The starting design is a nanobody with no reliable placement on its target, a bacterial protein containing a signal transduction histidine kinase dimerisation/phosphoacceptor domain. All structures and effects here are computed, so real binding may differ.

Target sequence: MEVPAMPEDSPETLAHKLARWREARNLILSRFNHDVRAPLTAIVGFAELLGDEELTPEQRVYVQRILEATDKIVAILDEVQKVLHEVEQD

Starting nanobody: QVQLQESGGGLVQAGGSLRLSCAASGRTSSLIAMGWFRQAPGKEREFVAAVRRLSGRTYYADSVKGRFTISRDNAKNTVFLQMNSLKPEDTAVYYCAGASRYGRVPSPDDYDYWGKGTQVTVSS

Backbone model:
């Protein structure tokens, strides 16, 4: 005799959903902090190293554009991380 | 559209230490670097130290390497200059500077924003 499937929204089903959400959140934060920020940090670092060289006006624009784009990506990463932390603390 | 406010200047004896702060407000996300310059009476403004906003890479004038340390807060809107082993030749008005467009770090012409300055006097 099989036990029937748990009803949707039971306390046990809700507890499992919360645990899965927390695991997903932690994985996303780990990926952002380790797998996305590292290559982005390298991109910023090499762009700034290029900036320590004498550049043509066109090359200076290219470096500026790279840094502007990475700044936007960093701001997005920071906002996602902030939102995920605020949800957990409530 | 960025305002810079220095603090922490004063009078100190040779060999002493002092810590300057510079708080940035306004459109601070447009800053790509912040730093410090100084100007003694009758001399030209001279580069002291700077830090890139995103990477945190630091730059120092040869005259202050090993004695001064630039750092910043977690929000990256405030920079600090820890000045150790101060000498009378460090006496100057210290200016906080910010760059919003790409340029050479030690060149004052590449900084768009300037504070009013804070006096540092090192007595012998």
């Amino acid at each position: 005799m099989e036990v029937p499937a748990m009803p949707e929204d039971s306390p046990e089903t809700l507890a499992h959903k919360l645990a899965r959400w927390r695991e997903a959140r932690n994985l996303i934060l780990s990926r952002f902090n380790h797998d996305v920020r590292a290559p982005l940090t390298a991109i910023v670092g090499f762009a700034e190293l290029l900036g320590d060289e004498e550049l043509t006006p066109e090359q200076r624009v290219y470096v500026q554009r790279i840094l502007e784009a990475t700044d936007k990506i960093v701001a997005i990463l920071d906002e996602v991380q902030k939102v995920l932390h605020e949800v957990e603390q409530d | 559209q960025v305002q810079l406010q220095e603090s922490g200047g004063g009078l100190v004896q040779a060999g002493g230490s002092l810590r300057l702060s510079c708080a940035a407000s306004g459109r601070t996300s447009s800053l790509i670097a912040m730093g410090w310059f100084r100007q003694a009476p009758g001399k030209e403004r001279e580069f002291v130290a700077a830090v890139r906003r995103l990477s945190g890479r630091t730059y120092y004038a040869d005259s202050v390497k090993g004695r001064f340390t630039i750092s910043r807060d977690n929000a990256k809107n405030t920079v600090f200059l820890q000045m150790n082993s101060l000498k009378p030749e460090d006496t100057a008005v210290y200016y906080c500077a910010g760059a919003s467009r790409y340029g050479r770090v030690p060149s004052p012409d590449d900084y768009d924003y300037w504070g009013k300055g804070t006096q540092v006097t090192v007595s012998s």

Numbering runs sequentially along each chain, without an antibody scheme. Every edit is to the nanobody, and each variant is compared with the reference, the best design so far.

## Y59H, S100T and G103R

Is combining Y59H in CDR2 with S100T and G103R in CDR3 favourable? No, it is predicted to be unfavourable. Neither design has a dependable pose, so contacts cannot explain why.

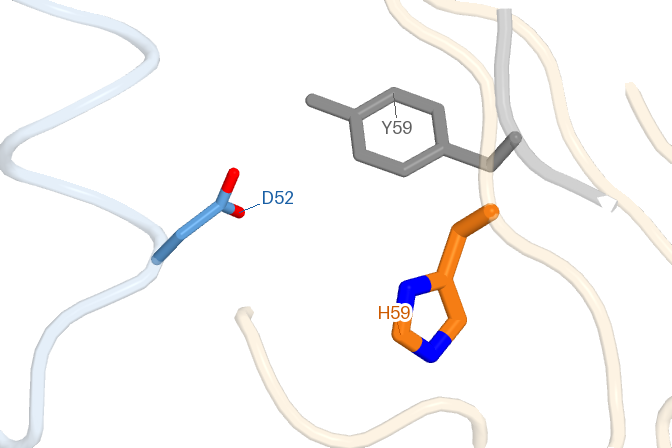
Y59H near target D52, with the old side chain gray, the new one orange and target residues blue. In every panel, a dashed line is a polar contact in that particular model; the text follows the consensus of the predictions, so the two can differ.

## S29G and Y102M

Do S29G in CDR1 and Y102M hurt binding? No, predicted binding is essentially unchanged. A pose does emerge, with M102 against target G51, V63 and Q64 and its backbone hydrogen-bonded to Q64, while G29 makes no lasting contact. Neither edit is kept.

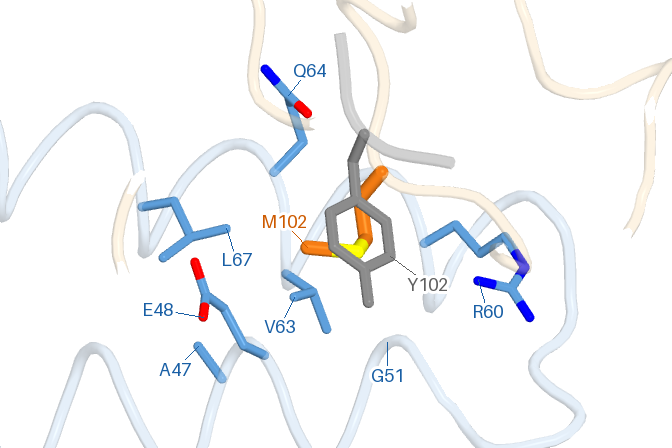
Y102M with target G51, V63 and Q64.

## R57T, Y59W and Y102W

Imagine the reference with R57T, Y59W and Y102W: how would its affinity compare? It is predicted to be lower. A charge goes and two rings grow, but the placement is too uncertain to suggest a cause.

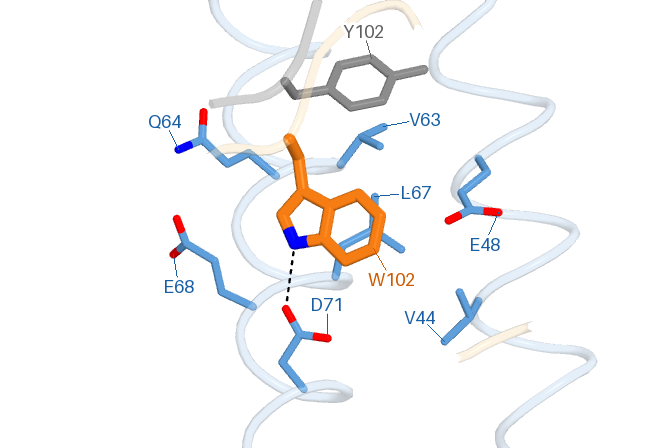
Y102W with target V63, Q64 and L67.

## R52G and Y59F

Are R52G and Y59F favourable together? No, the prediction is unfavourable. CDR2 gives up a positive charge and a hydroxyl, with no trustworthy contacts to interpret.

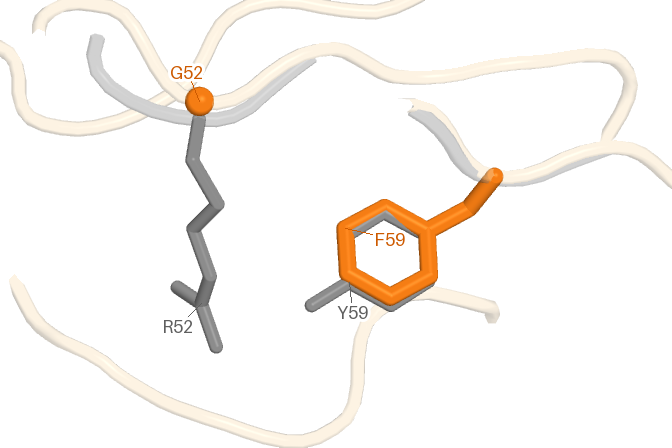
Y59F and R52G, with the old binder laid onto the new pose and no target residue close enough to draw.

## R53K and S55D

Do R53K and S55D hurt binding? Yes, they are expected to. CDR2 becomes less positive, but the pose stays unresolved and the reason unknown.

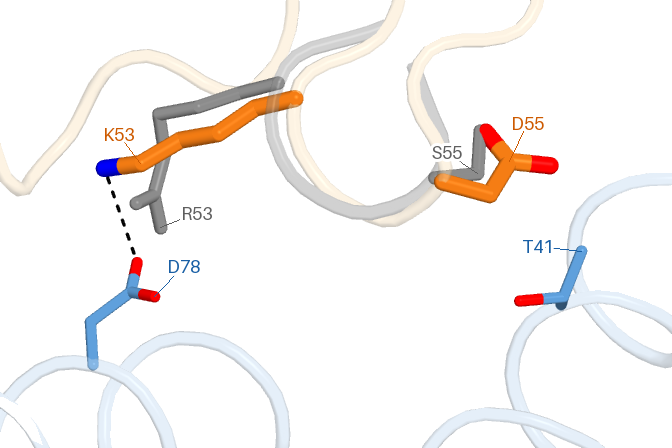
S55D and R53K near target T41 and D78, with the old binder laid onto the new pose.

## I32Y, L54R and Y102S

How would affinity compare with I32Y, L54R and Y102S? It is predicted to be higher, and this variant becomes the reference. The nanobody now settles on the target's helices. Y32 rests on target L67 and D71 and hydrogen-bonds to D71, while R54 lies against target V44 and V74 and forms a salt bridge with D71. The backbone of S102 bonds to target Q64. Supplying partners for an acidic side chain plausibly helps, though no single edit can be credited.

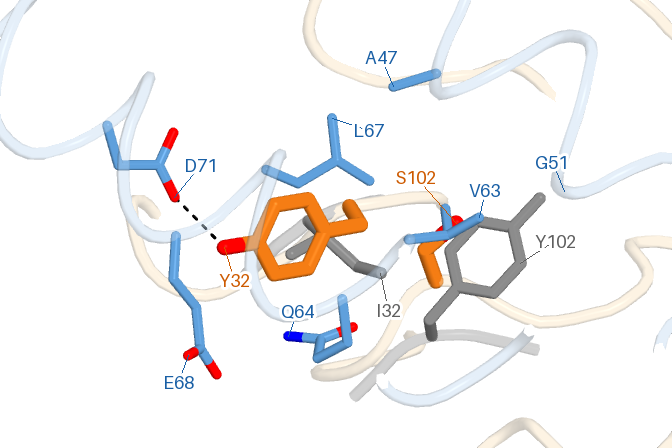
Y102S and I32Y with target Q64, L67 and D71.

## R52H, R54N and S102L

Is the combination of R52H, R54N and S102L favourable? No, it is computed to be unfavourable. H52 reduces the salt bridge with target D52 to a hydrogen bond, and N54 trades the bridge with target D71 for hydrogen bonds to E48. L102 touches target E48 and L67 but loses the backbone bond to Q64. The new contacts, including several from the nanobody's S55, apparently fail to compensate.

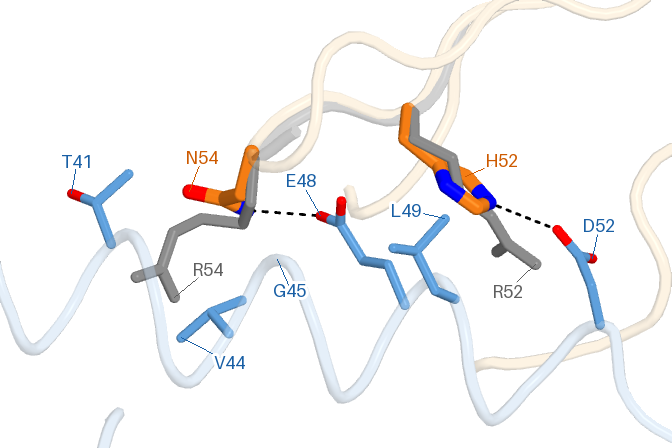
R54N and R52H with target V44, E48 and D52, the old binder laid onto the new pose.

## Y59E and S102Y

Do Y59E and S102Y hurt binding? Yes, in the prediction they do, and the pose becomes uncertain. In the reference, Y59 hydrogen-bonds to target D52, which could repel a glutamate. Tyrosine may also crowd the spot where S102 meets target Q64.

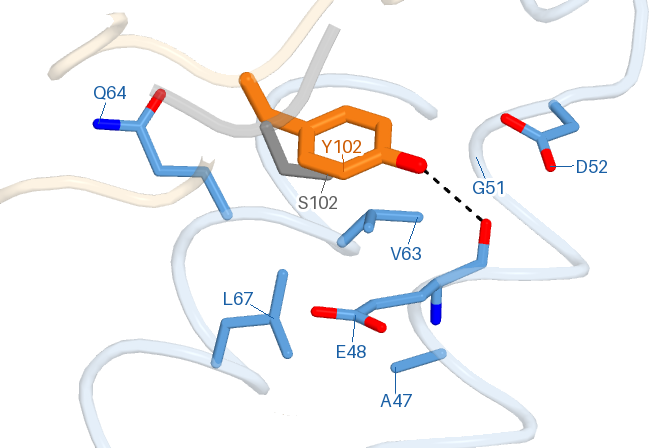
S102Y with target V63, Q64 and L67.

## R52I, R54Y and R101A

Suppose the reference carries R52I, R54Y and R101A: what happens to affinity? Predicted affinity falls steeply, and no convincing pose remains. R101 only grazes target Q64, so removing the arginines that pair with target D52 and D71 seems the likelier cause.

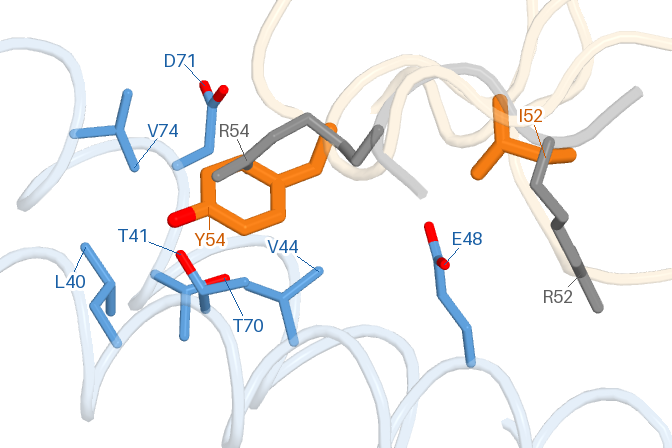
R54Y and R52I with target V44, E48 and D71.

## R52H and Y59K

Is pairing R52H with Y59K favourable? Yes, the model favours it, and both edits carry forward. H52 stays against target E48 but loses the salt bridge to D52, and K59 gives up tyrosine's hold on that aspartate. Y32 loses its bond to target D71 but gains contact with E48, R54 reaches target L67, and R104 bonds to the backbone of target D52. These mixed changes do not clearly explain the gain.

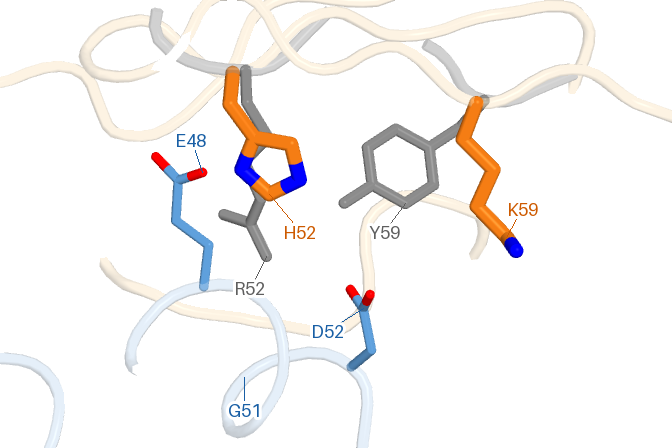
R52H and Y59K with target E48, G51 and D52.

## K59Y, R101F and V105A

Do K59Y, R101F and V105A hurt binding? Yes, predicted binding suffers badly, and the nanobody can no longer be placed reliably. Of the replaced residues, only R101 even brushes the target, at Q64, so the old contacts explain little.

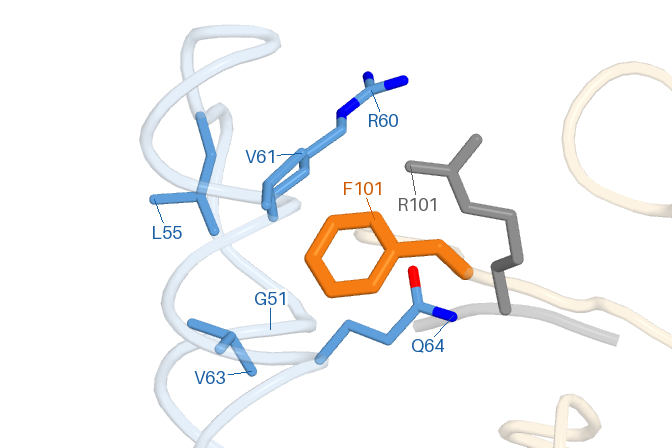
R101F with target R60, V61 and Q64.

## H52K, R53L and R101F

What affinity would a version with H52K, R53L and R101F have? The prediction is much lower than the reference. K52 forms a salt bridge with target D52, and F101 lies against target R60, V61 and Q64. However, L53 forfeits a salt bridge to target D71, S102 loses its bond to target Q64, and R104 lets go of target D52 and E53. The loosened CDR3 may contribute.

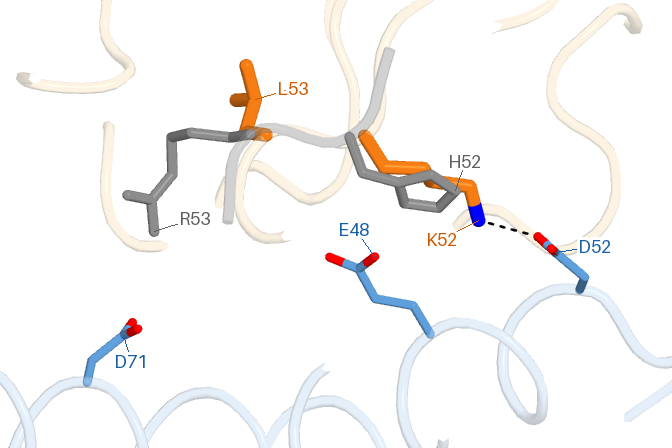
H52K and R53L with target E48, D52 and D71.

## H52K, R53L and K59Y

Are H52K, R53L and K59Y a favourable set? Yes, they are predicted to be, and they enter the reference. K52 forms a salt bridge with target D52 and bonds to the backbone of E48, while Y59 again hydrogen-bonds to D52. Y32 regains its bond to target D71, although R53's salt bridge to D71 and R57's to D52 disappear. The previous variant shares H52K and R53L, so the difference lies in restoring Y59, retaining R101, or both.

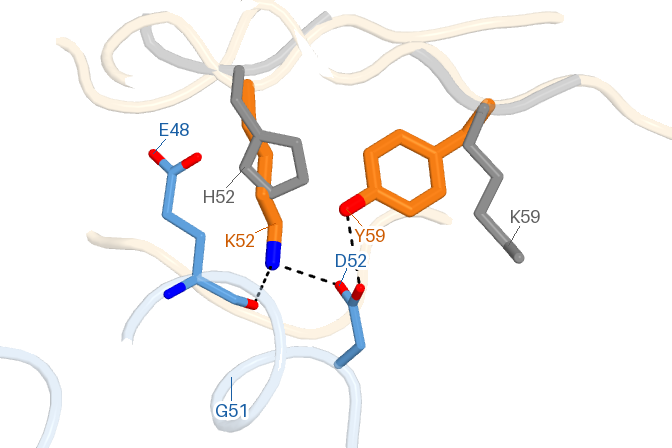
H52K and K59Y with target E48, G51 and D52.

## R54L, S55T and S102Y

Do R54L, S55T and S102Y hurt binding? Yes, the expected loss is large, and the pose is no longer dependable. Leucine cannot keep R54's salt bridge with target D71. The other edits may disturb S55's hydrogen bonds to target E48 and S102's backbone bonds to target R60 and Q64.

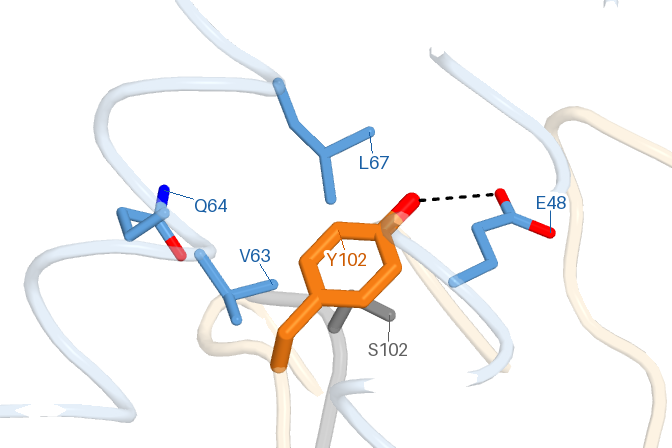
S102Y with target E48, Q64 and L67.

## R101F and V105A

Picture the reference with only R101F and V105A: how does affinity compare? Modelled affinity is higher, and both edits are kept. Where R101 touches target Q64, F101 covers R60 as well, plausibly because a neutral ring suits that positive neighbour. Position 105 still just skims target D52. The gain comes despite K52 losing its bond to the backbone of target E48 and R104 approaching the like charge of target R60. Both edits also appear in an earlier, much poorer variant with H52 and R53, so their value seems to depend on CDR2.

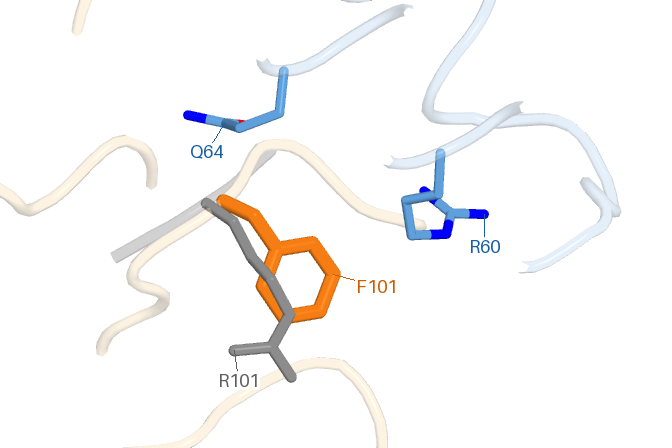
R101F with target R60 and Q64.

## Y32F, R54E and S55F

Would Y32F, R54E and S55F be favourable? No, they are predicted to be strongly unfavourable, leaving no reliable pose. The hydroxyls that bond to target D71 and E48 vanish, and the nanobody's positive partner for D71 turns negative, probably replacing attraction with repulsion.

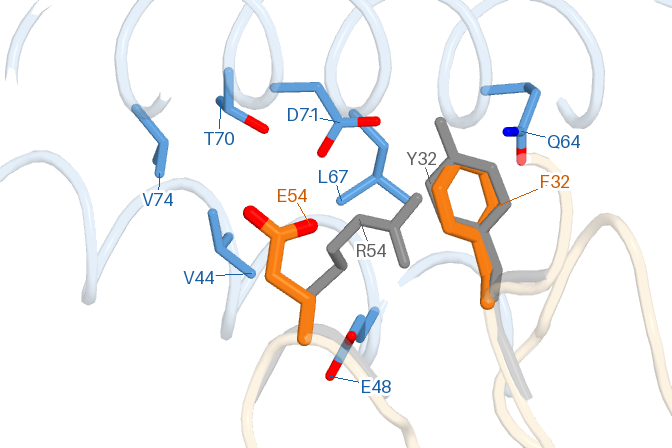
Y32F and R54E with target L67 and D71, the variant laid onto the earlier design's pose.

## Y59L, S100A and R104Y

Do Y59L, S100A and R104Y hurt binding? Yes, computed binding drops sharply and the placement becomes doubtful. Leucine cannot reproduce Y59's hydrogen bond to target D52, nor tyrosine R104's salt bridge to target E54. Those losses probably matter more than S100's faint contact with target Q64.

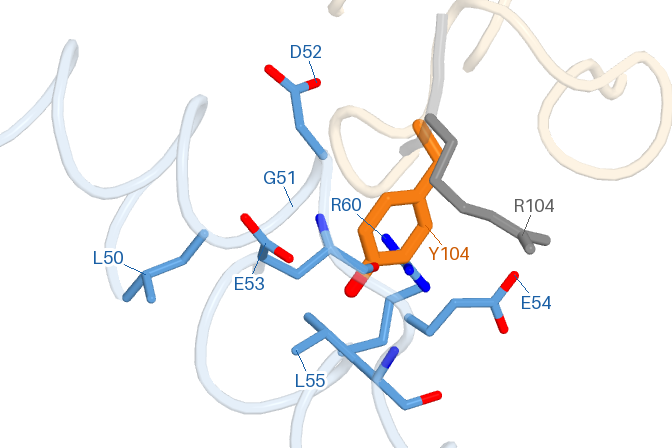
R104Y with target D52, E53 and E54, the variant laid onto the earlier design's pose.

## Y59E, F101Y and G103M

How would a version with Y59E, F101Y and G103M compare in affinity? It is predicted to be far lower. Position 59 loses target D52, possibly through repulsion, and position 101 leaves target R60 and Q64. M103 settles against target G51, but Y32 loses target D71 and S102 its bond to Q64, suggesting a broadly disturbed fit.

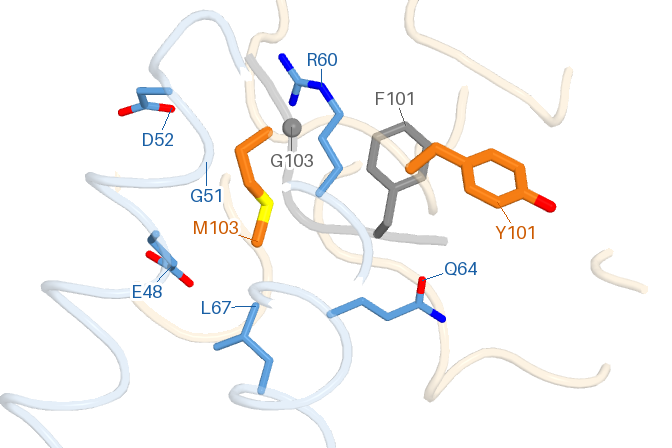
G103M and F101Y with target G51, R60 and Q64.

## What this target wants

The best design is the reference reached with R101F and V105A. It has a confidently modelled interface and is predicted to bind far better than the start, from which it differs by I32Y, R52K, R53L, L54R, R101F, Y102S and V105A.

Final nanobody: QVQLQESGGGLVQAGGSLRLSCAASGRTSSLYAMGWFRQAPGKEREFVAAVKLRSGRTYYADSVKGRFTISRDNAKNTVFLQMNSLKPEDTAVYYCAGASFSGRAPSPDDYDYWGKGTQVTVSS

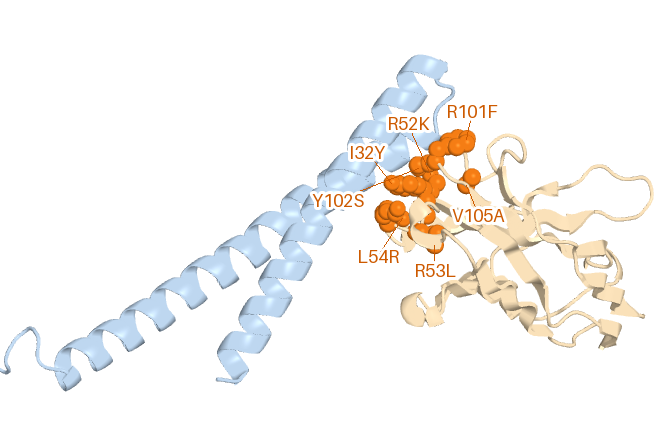
The final complex, with the target pale blue, the binder pale orange and side chains that differ from the start as orange spheres.

The predictions favour positive charges and hydroxyls facing the target's acidic residues. Target D71 takes the nanobody's R54 and Y32, whose ring also covers target Q64 and L67. Target D52 takes K52 and Y59, and target E48 accepts a hydrogen bond from S55, while R57 rests on target L49. In CDR3, the favoured arrangement is an aromatic F101 against target R60 and Q64, a small S102 whose backbone bonds to both, and a positive R104 reaching target E54.

The predictions discourage acidic residues at nanobody positions 54 and 59, replacing R54 or R104, and restoring tyrosine at 102. These lessons come from combined edits, and context matters: H52 with K59 improves one reference, and F101 appears in both gains and losses, so each choice is best judged alongside its neighbours.